Biochemist: The target is the flagellar assembly factor FliW, with this sequence: MPKFKTVRFGELEYNLEDIVILPDGLVGMPHLRNWLIMDMGDDNAMKWLQSLDRGDFGFPVTHPNFFLEDYGFELKADSRSRIGNTSKENLAVMIITTVHAGGDKVTGNMLAPLVIDAGTRRGLQLTLEGDFSLRQEINYFKFGLAVNGVEVENGANPDFASSTSVGRAEEGLPGRAGAEKAACEPASV

The starting minibinder is: SEVYNADDNIYSVFEPIYKRYRPKLKKEEDVDKLKEKVKHNVSEKNKEKLDEFFDIVKKAVKEKN

The predicted pose of the binder on its target:
Amino acid sequence: MPKFKTVRFGELEYNLEDIVILPDGLVGMPHLRNWLIMDMGDDNAMKWLQSLDRGDFGFPVTHPNFFLEDYGFELKADSRSRIGNTSKENLAVMIITTVHAGGDKVTGNMLAPLVIDAGTRRGLQLTLEGDFSLRQEINYFKFGLAVNGVEVENGANPDFASSTSVGRAEEGLPGRAGAEKAACEPASV
Amino acid sequence: SEVYNADDNIYSVFEPIYKRYRPKLKKEEDVDKLKEKVKHNVSEKNKEKLDEFFDIVKKAVKEKN
């Protein structure tokens, strides 16, 4: 099983088939192409997007409906072809999320959604045209239902070992339990 | 090209909430109580999908017993 050292989670053990490929990276990081999407607990609405090229790069990601109802956009045929997407059911859409320090403020970049085909595990970060916010504030009521579970896990008890899938970054984080601090700290661009 | 709408994948909102409560869902009544909590925070247009999701959850709880 390959291992990778990260700043927030220590050493991760992961499975090669769990890798998400972003052929164009993220905006501002075009060379970081290998990523994991990690569950931060069984009841966490927020996941972690971890680089496998740079252990100090990762971002919280959250489903767009936690920010806006009726969030939608055109996914152009060229983009669908590049990620091998043939069906809407296979498309996962995630919003890079910022947890701001000192105020419990949570925002998401709705202008630049991350789109991933769940079958091919290839994705792109889009840049949408239109009146989308770079810092859309989260729906705290929806997020509070999910976050209460996360905050319980992230409090004094970092019980990430309750996830038992060895070699999958979505579950079973090995080593140090820094994930609770990662979820509460603002992600740097 | 296709038009994507986040409500096409609304189960990604219901799933984390279900996962939080899964250890506490011992019988169908527990599922109904959770569904009511979620229902008040879901738009009218998504309530059919909410019903579908929680019918699956309720069936799983019944079969576990």

Structural biologist: All the structures and effects we discuss are a structural model's predictions, likely but not verified by measurement.

Biochemist: The first step edits the binder from D to A at position 7 and I to V at position 10. What happens?

Structural biologist: Computed binding goes down sharply. Binder D7 originally hydrogen-bonds to target N65, and I10 rests against that same residue. The variant cannot be placed reliably, perhaps because both shorter side chains offer it less. The start remains the working design.

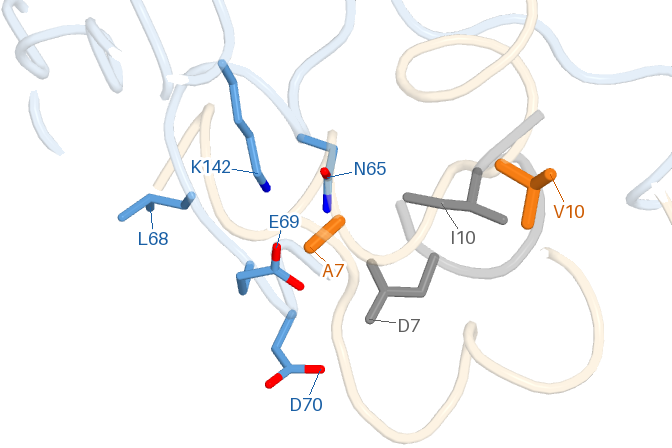
D to A at position 7 and I to V at position 10 are overlaid on the earlier pose, with old side chains gray, new ones orange, and target residues including N65 and E69 blue. The close-ups each come from a single predicted structure, whose polar contacts are dashed; the discussion ignores those that don't recur across predictions.

Biochemist: What about P to I at position 16 with K to E at position 45?

Structural biologist: That pair badly underperforms in silico, with no dependable pose. Binder P16 touches target A45, while binder K45 forms a salt bridge with target D70. Glutamate could turn that attraction into repulsion, though either edit may be responsible.

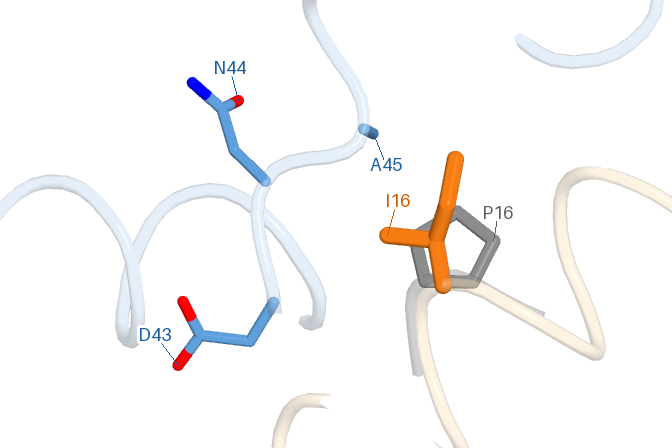
P to I at position 16 is overlaid on the earlier pose near target D43, N44 and A45.

Biochemist: And S to Y at position 1?

Structural biologist: The modelled interaction gets much weaker. At the binder's tip, S1 hydrogen-bonds to target E74 and sits against K76. Tyrosine's contacts are uncertain, but its ring may be too bulky to take serine's place.

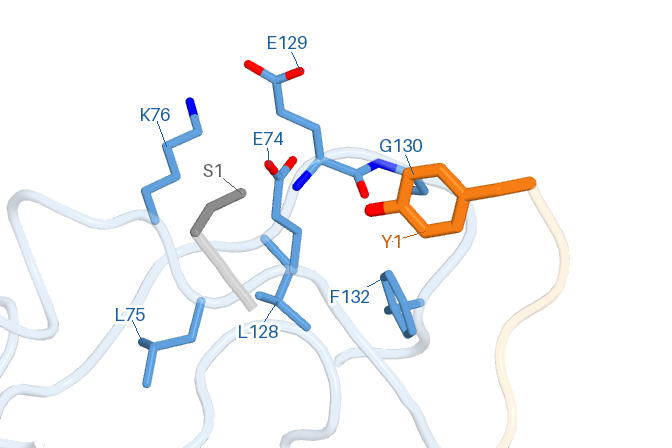
S to Y at position 1 appears on the earlier pose beside target E74 and K76.

Biochemist: How does P to N at position 16 fare alone?

Structural biologist: Computed binding drops steeply, and the binder's placement becomes unclear. Proline, in the binder's first helix, presents a compact nonpolar ring to target A45. Polar asparagine may suit that small methyl group poorly.

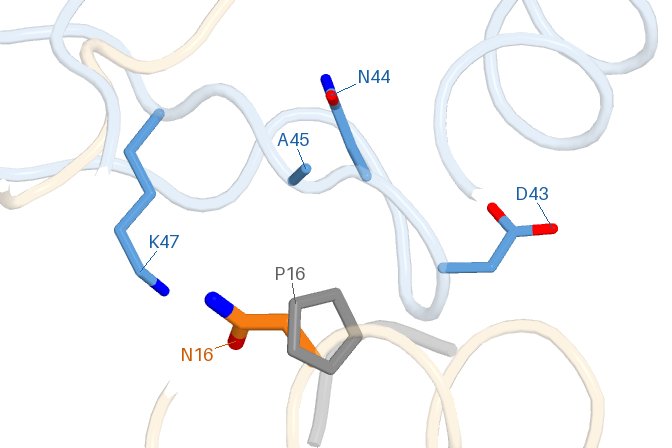
P to N at position 16 is drawn on the earlier pose near target N44 and A45.

Biochemist: Next is N to H at position 5 with D to M at position 7.

Structural biologist: It underperforms the working design in silico. N5, on the binder's strand, only grazes target D70, Y71 and G72, and methionine cannot reproduce D7's hydrogen bond to target N65. No trustworthy pose emerges, and the two effects cannot be separated.

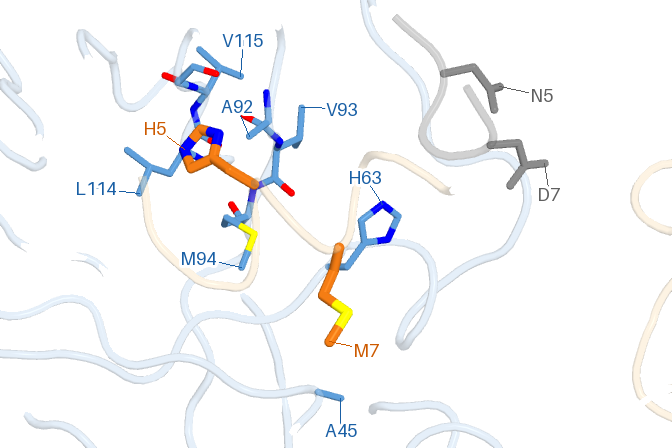
N to H at position 5 and D to M at position 7 are overlaid on the earlier pose, with target H63 and V93 among the residues drawn.

Biochemist: What does D to Y at position 7 do by itself?

Structural biologist: Computed binding goes down, so we keep the starting design. Binder D7 lies near the like charges of target E69 and D70, yet a neutral replacement does not help. Tyrosine's placement is unresolved; I infer that aspartate's small size and hydrogen bond outweigh the repulsion.

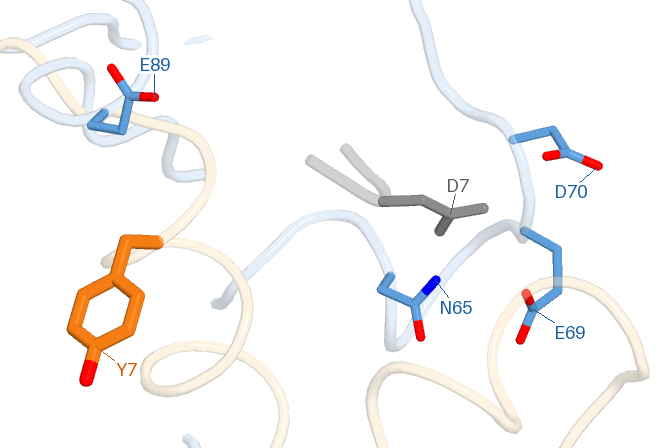
D to Y at position 7 is shown on the earlier pose near target N65, E69 and D70.

Biochemist: And S to E at position 12?

Structural biologist: The modelled interaction gets much stronger, and this becomes the working design. Both side chains lean from the first helix onto target H63, so the local contact does not explain the gain. Elsewhere, binder P16 now meets target A146, and binder R20 gains hydrogen bonds to the target backbone at G144 and V150, suggesting a better-seated helix.

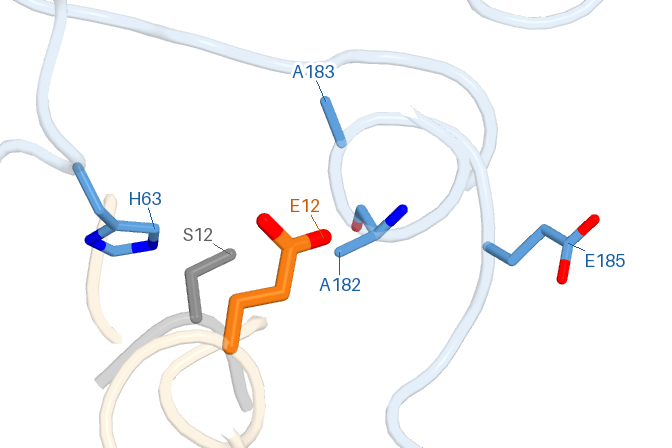
S to E at position 12 is shown with target H63, A182, A183 and E185.

Biochemist: What follows from R to G at position 20?

Structural biologist: A large fall in computed binding. Binder R20 lies against target D43, V147 and N148 and hydrogen-bonds to the backbone of G144, L145, V147 and V150. Glycine has no side chain for this and may loosen the helix, which could explain why no clear pose remains.

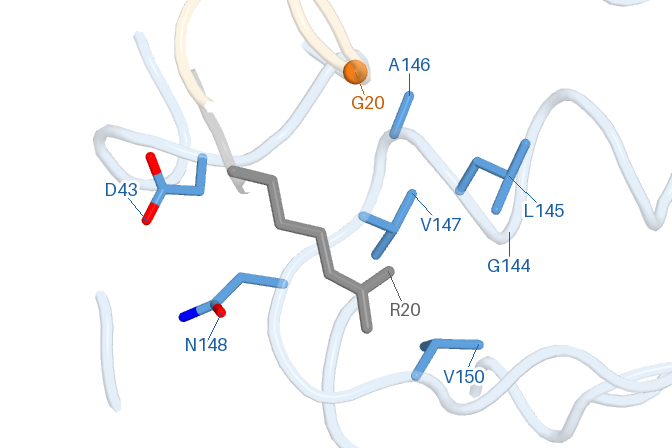
R to G at position 20 is overlaid on the earlier pose among target D43, G144, V147 and V150.

Biochemist: How about R to N at position 20 with N to S at position 41?

Structural biologist: This outperforms the working design in silico, and both edits carry forward alongside E12. Binder N20 still touches target D43 and hydrogen-bonds to the backbone of L145 and V147. In the binder's second helix, S41 keeps the packing and backbone hydrogen bond with target K142, but gives up N41's contacts with target N139 and F141. Those losses do not explain the improvement, and neither edit can take sole credit.

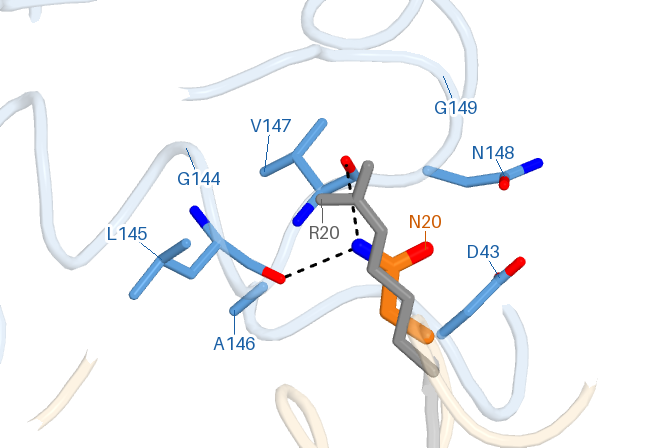
R to N at position 20 is shown beside target D43, L145 and V147.

Biochemist: Then P to A at position 16 with N to R at position 20?

Structural biologist: The modelled interaction weakens greatly, leaving the new contacts uncertain. Binder P16 sits against target A45 and A146, while N20 bonds to the target backbone. Since arginine served at position 20 earlier, I suspect the loss of proline, although that arginine was paired with binder N41.

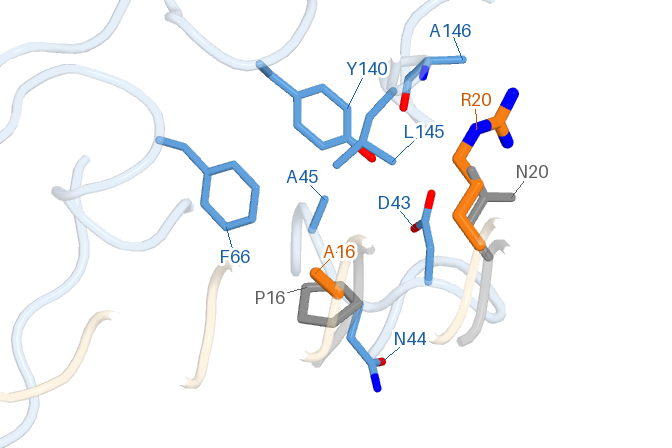
P to A at position 16 and N to R at position 20 appear with target D43, A45 and A146.

Biochemist: And Y to P at position 4, again with N to R at position 20?

Structural biologist: Computed binding falls a long way, with no convincing pose. Binder Y4 pairs its backbone with target F73 and nestles against F73, L91 and V93. Proline lacks both the aromatic ring and the backbone NH used in strand pairing. That is a plausible cause, though arginine may contribute.

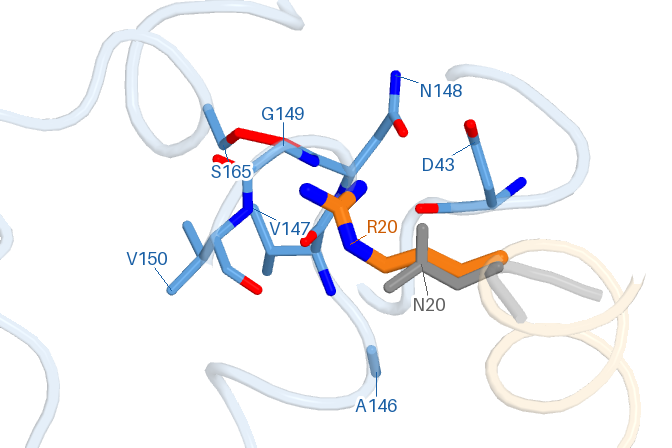
N to R at position 20 is drawn on the earlier pose near target D43, V147 and N148.

Biochemist: What about A to G at position 6?

Structural biologist: It underperforms heavily in silico. A6, in a binder loop, tucks against target P64 and Y71 and makes backbone hydrogen bonds with H63 and Y71. The variant's pose is uncertain, but losing the methyl group probably costs packing and makes the loop floppier.

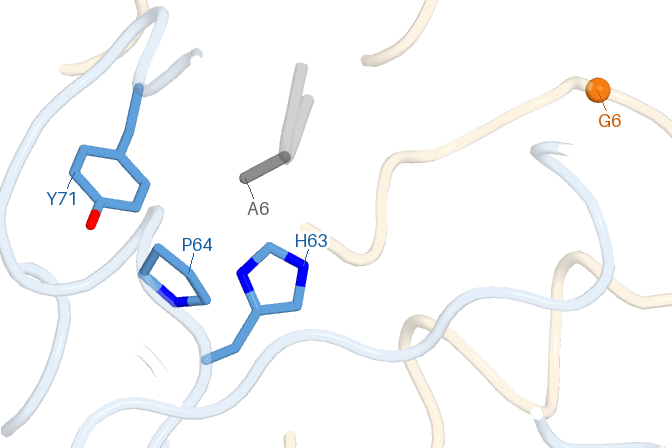
A to G at position 6 is overlaid on the earlier pose beside target H63, P64 and Y71.

Biochemist: The next step pairs S to M at position 1 with S to L at position 41.

Structural biologist: Computed binding goes far down. Binder M1 still touches target E74 but loses the hydrogen bond and the K76 contact. Binder L41 touches target K142 without the former backbone hydrogen bond. The pose also shifts, and binder N5 and D7 lose their hydrogen bonds to target D70. Either larger side chain might cause that movement.

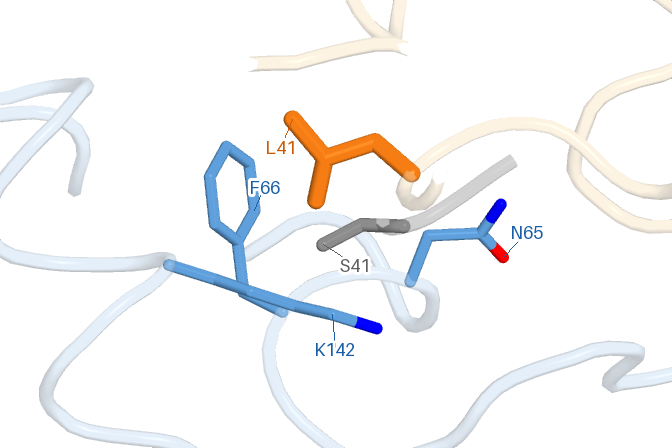
S to L at position 41 appears near target N65, F66 and K142, with the old binder laid onto the new pose.

Biochemist: And V to E at position 3 with N to Y at position 9?

Structural biologist: The modelled interaction becomes far weaker. Binder V3 hydrogen-bonds through its backbone to target K88, and binder N9 bonds to target H63. With no reliable new pose, I can only suggest that glutamate favors the strand less, or that tyrosine cannot match asparagine's short polar reach.

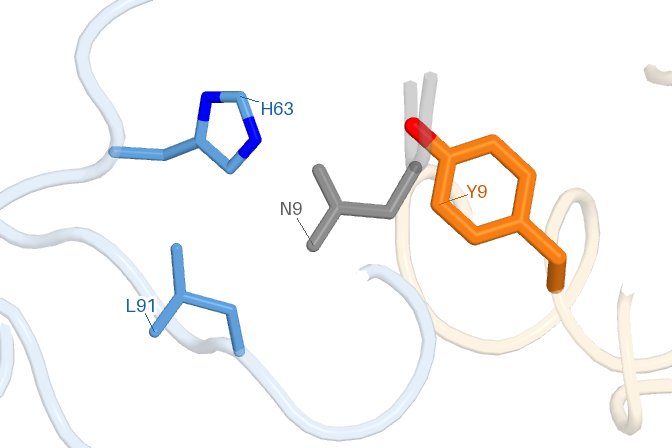
N to Y at position 9 is shown on the earlier pose with target H63 and L91.

Biochemist: What of N to E at position 5 with K to L at position 37?

Structural biologist: In silico, it underperforms by a wide margin and has no settled placement. In the working design, N5 hydrogen-bonds to target D70, which could repel a glutamate. Binder K37, in the second helix, lies against target L145, so that edit may matter too.

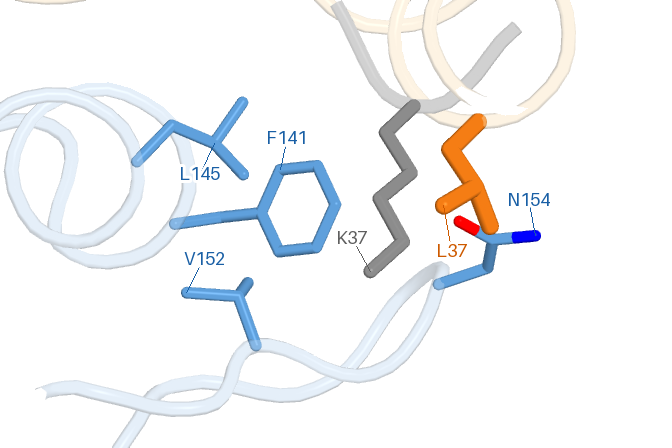
K to L at position 37 is overlaid on the earlier pose near target F141 and L145.

Biochemist: How do N to L at position 9 and I to M at position 17 fare?

Structural biologist: Computed binding drops sharply. Leucine cannot supply binder N9's hydrogen bond to target H63, and flexible methionine may fit target L145 and A146 less snugly than binder I17 does. Both are inferences, since the variant's contacts are unresolved.

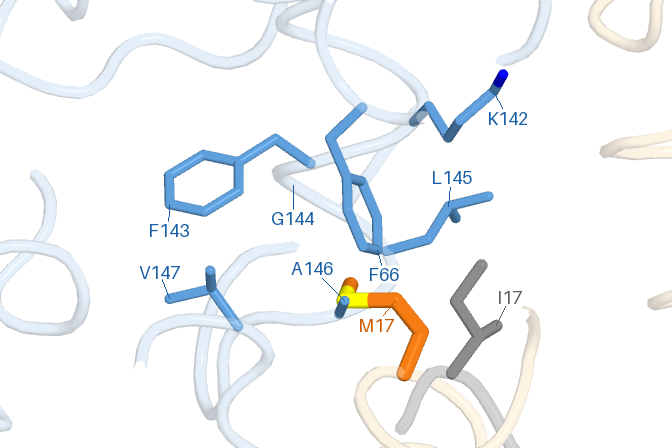
I to M at position 17 appears on the earlier pose near target F66, L145 and A146.

Biochemist: And S to M at position 1 with V to I at position 13?

Structural biologist: The modelled interaction gets much weaker. Binder I13 keeps valine's contacts with target H63, N65 and F66 and adds K142, but M1 again loses the hydrogen bond to target E74. Binder E2's salt bridge to target R80 disappears, as do the hydrogen bonds from binder A6 and N9 to target H63. The added packing apparently cannot offset these losses.

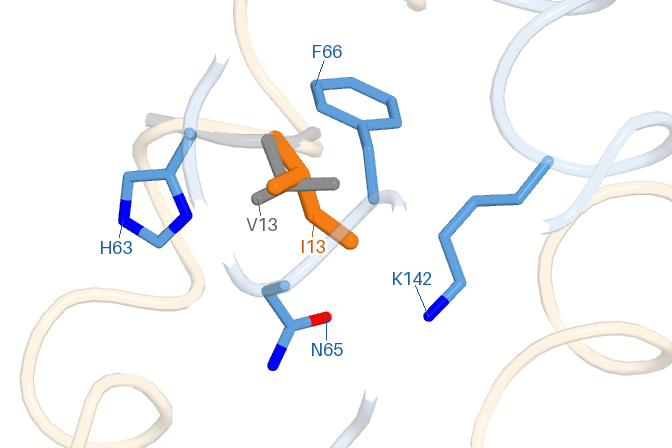
V to I at position 13 is shown among target H63, N65, F66 and K142.

Biochemist: What about S to Q at position 1 with N to L at position 20?

Structural biologist: Computed binding goes down steeply, with no credible pose, so the working design stands. Glutamine may be too long to copy serine's bond to target E74, and leucine's side chain cannot hydrogen-bond to the target backbone at L145 and V147.

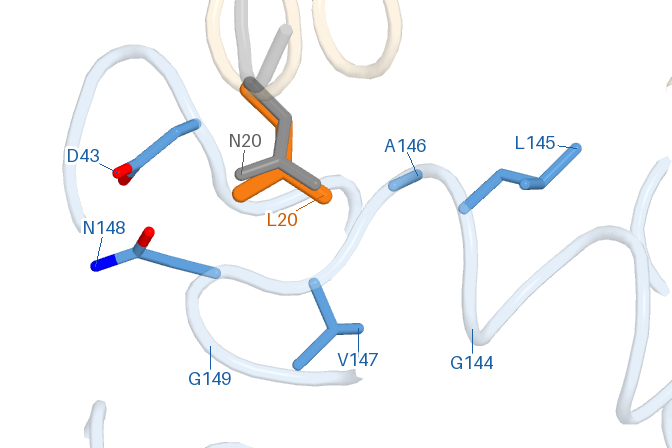
N to L at position 20 is overlaid on the earlier pose beside target D43, L145 and V147.

Biochemist: Which design comes out best overall?

Structural biologist: The one carrying S to E at position 12, R to N at position 20 and N to S at position 41. It far outperforms the start in silico, and its interface is predicted with confidence.

Its sequence is: SEVYNADDNIYEVFEPIYKNYRPKLKKEEDVDKLKEKVKHSVSEKNKEKLDEFFDIVKKAVKEKN

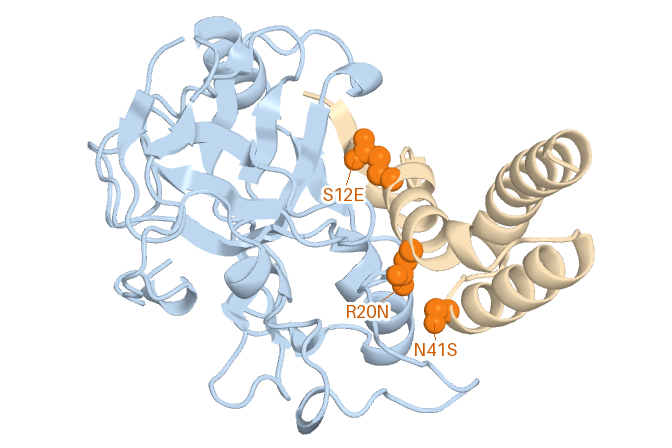
The whole final complex shows the target in pale blue and the binder in pale orange, with side chains that differ from the start as orange spheres.

Biochemist: So what does this target want from a binder?

Structural biologist: The predictions favor a short binder strand paired with target F73 and L75. Small, polar S1 leads into it, acidic E2 meets target R80 and K88, and aromatic Y4 covers target F73, L91 and V93. In the following loop, they favor alanine at position 6 and short hydrogen-bonding side chains at 7 and 9.

Along the binder's first helix, they favor glutamate at 12, nonpolar V13, P16 and I17, and a side chain at 20 that donates hydrogen bonds to the target backbone, best as asparagine together with serine at 41. Binder S43, K45 and N46 supply polar and positive partners for target E69 and D70.

They argue against bulk at binder position 1, glycine at 6 or 20, and replacing D7 or P16. Less certainly, because the edits come in pairs, they also disfavor proline in the strand and acidic residues at 5 or 45, facing target D70.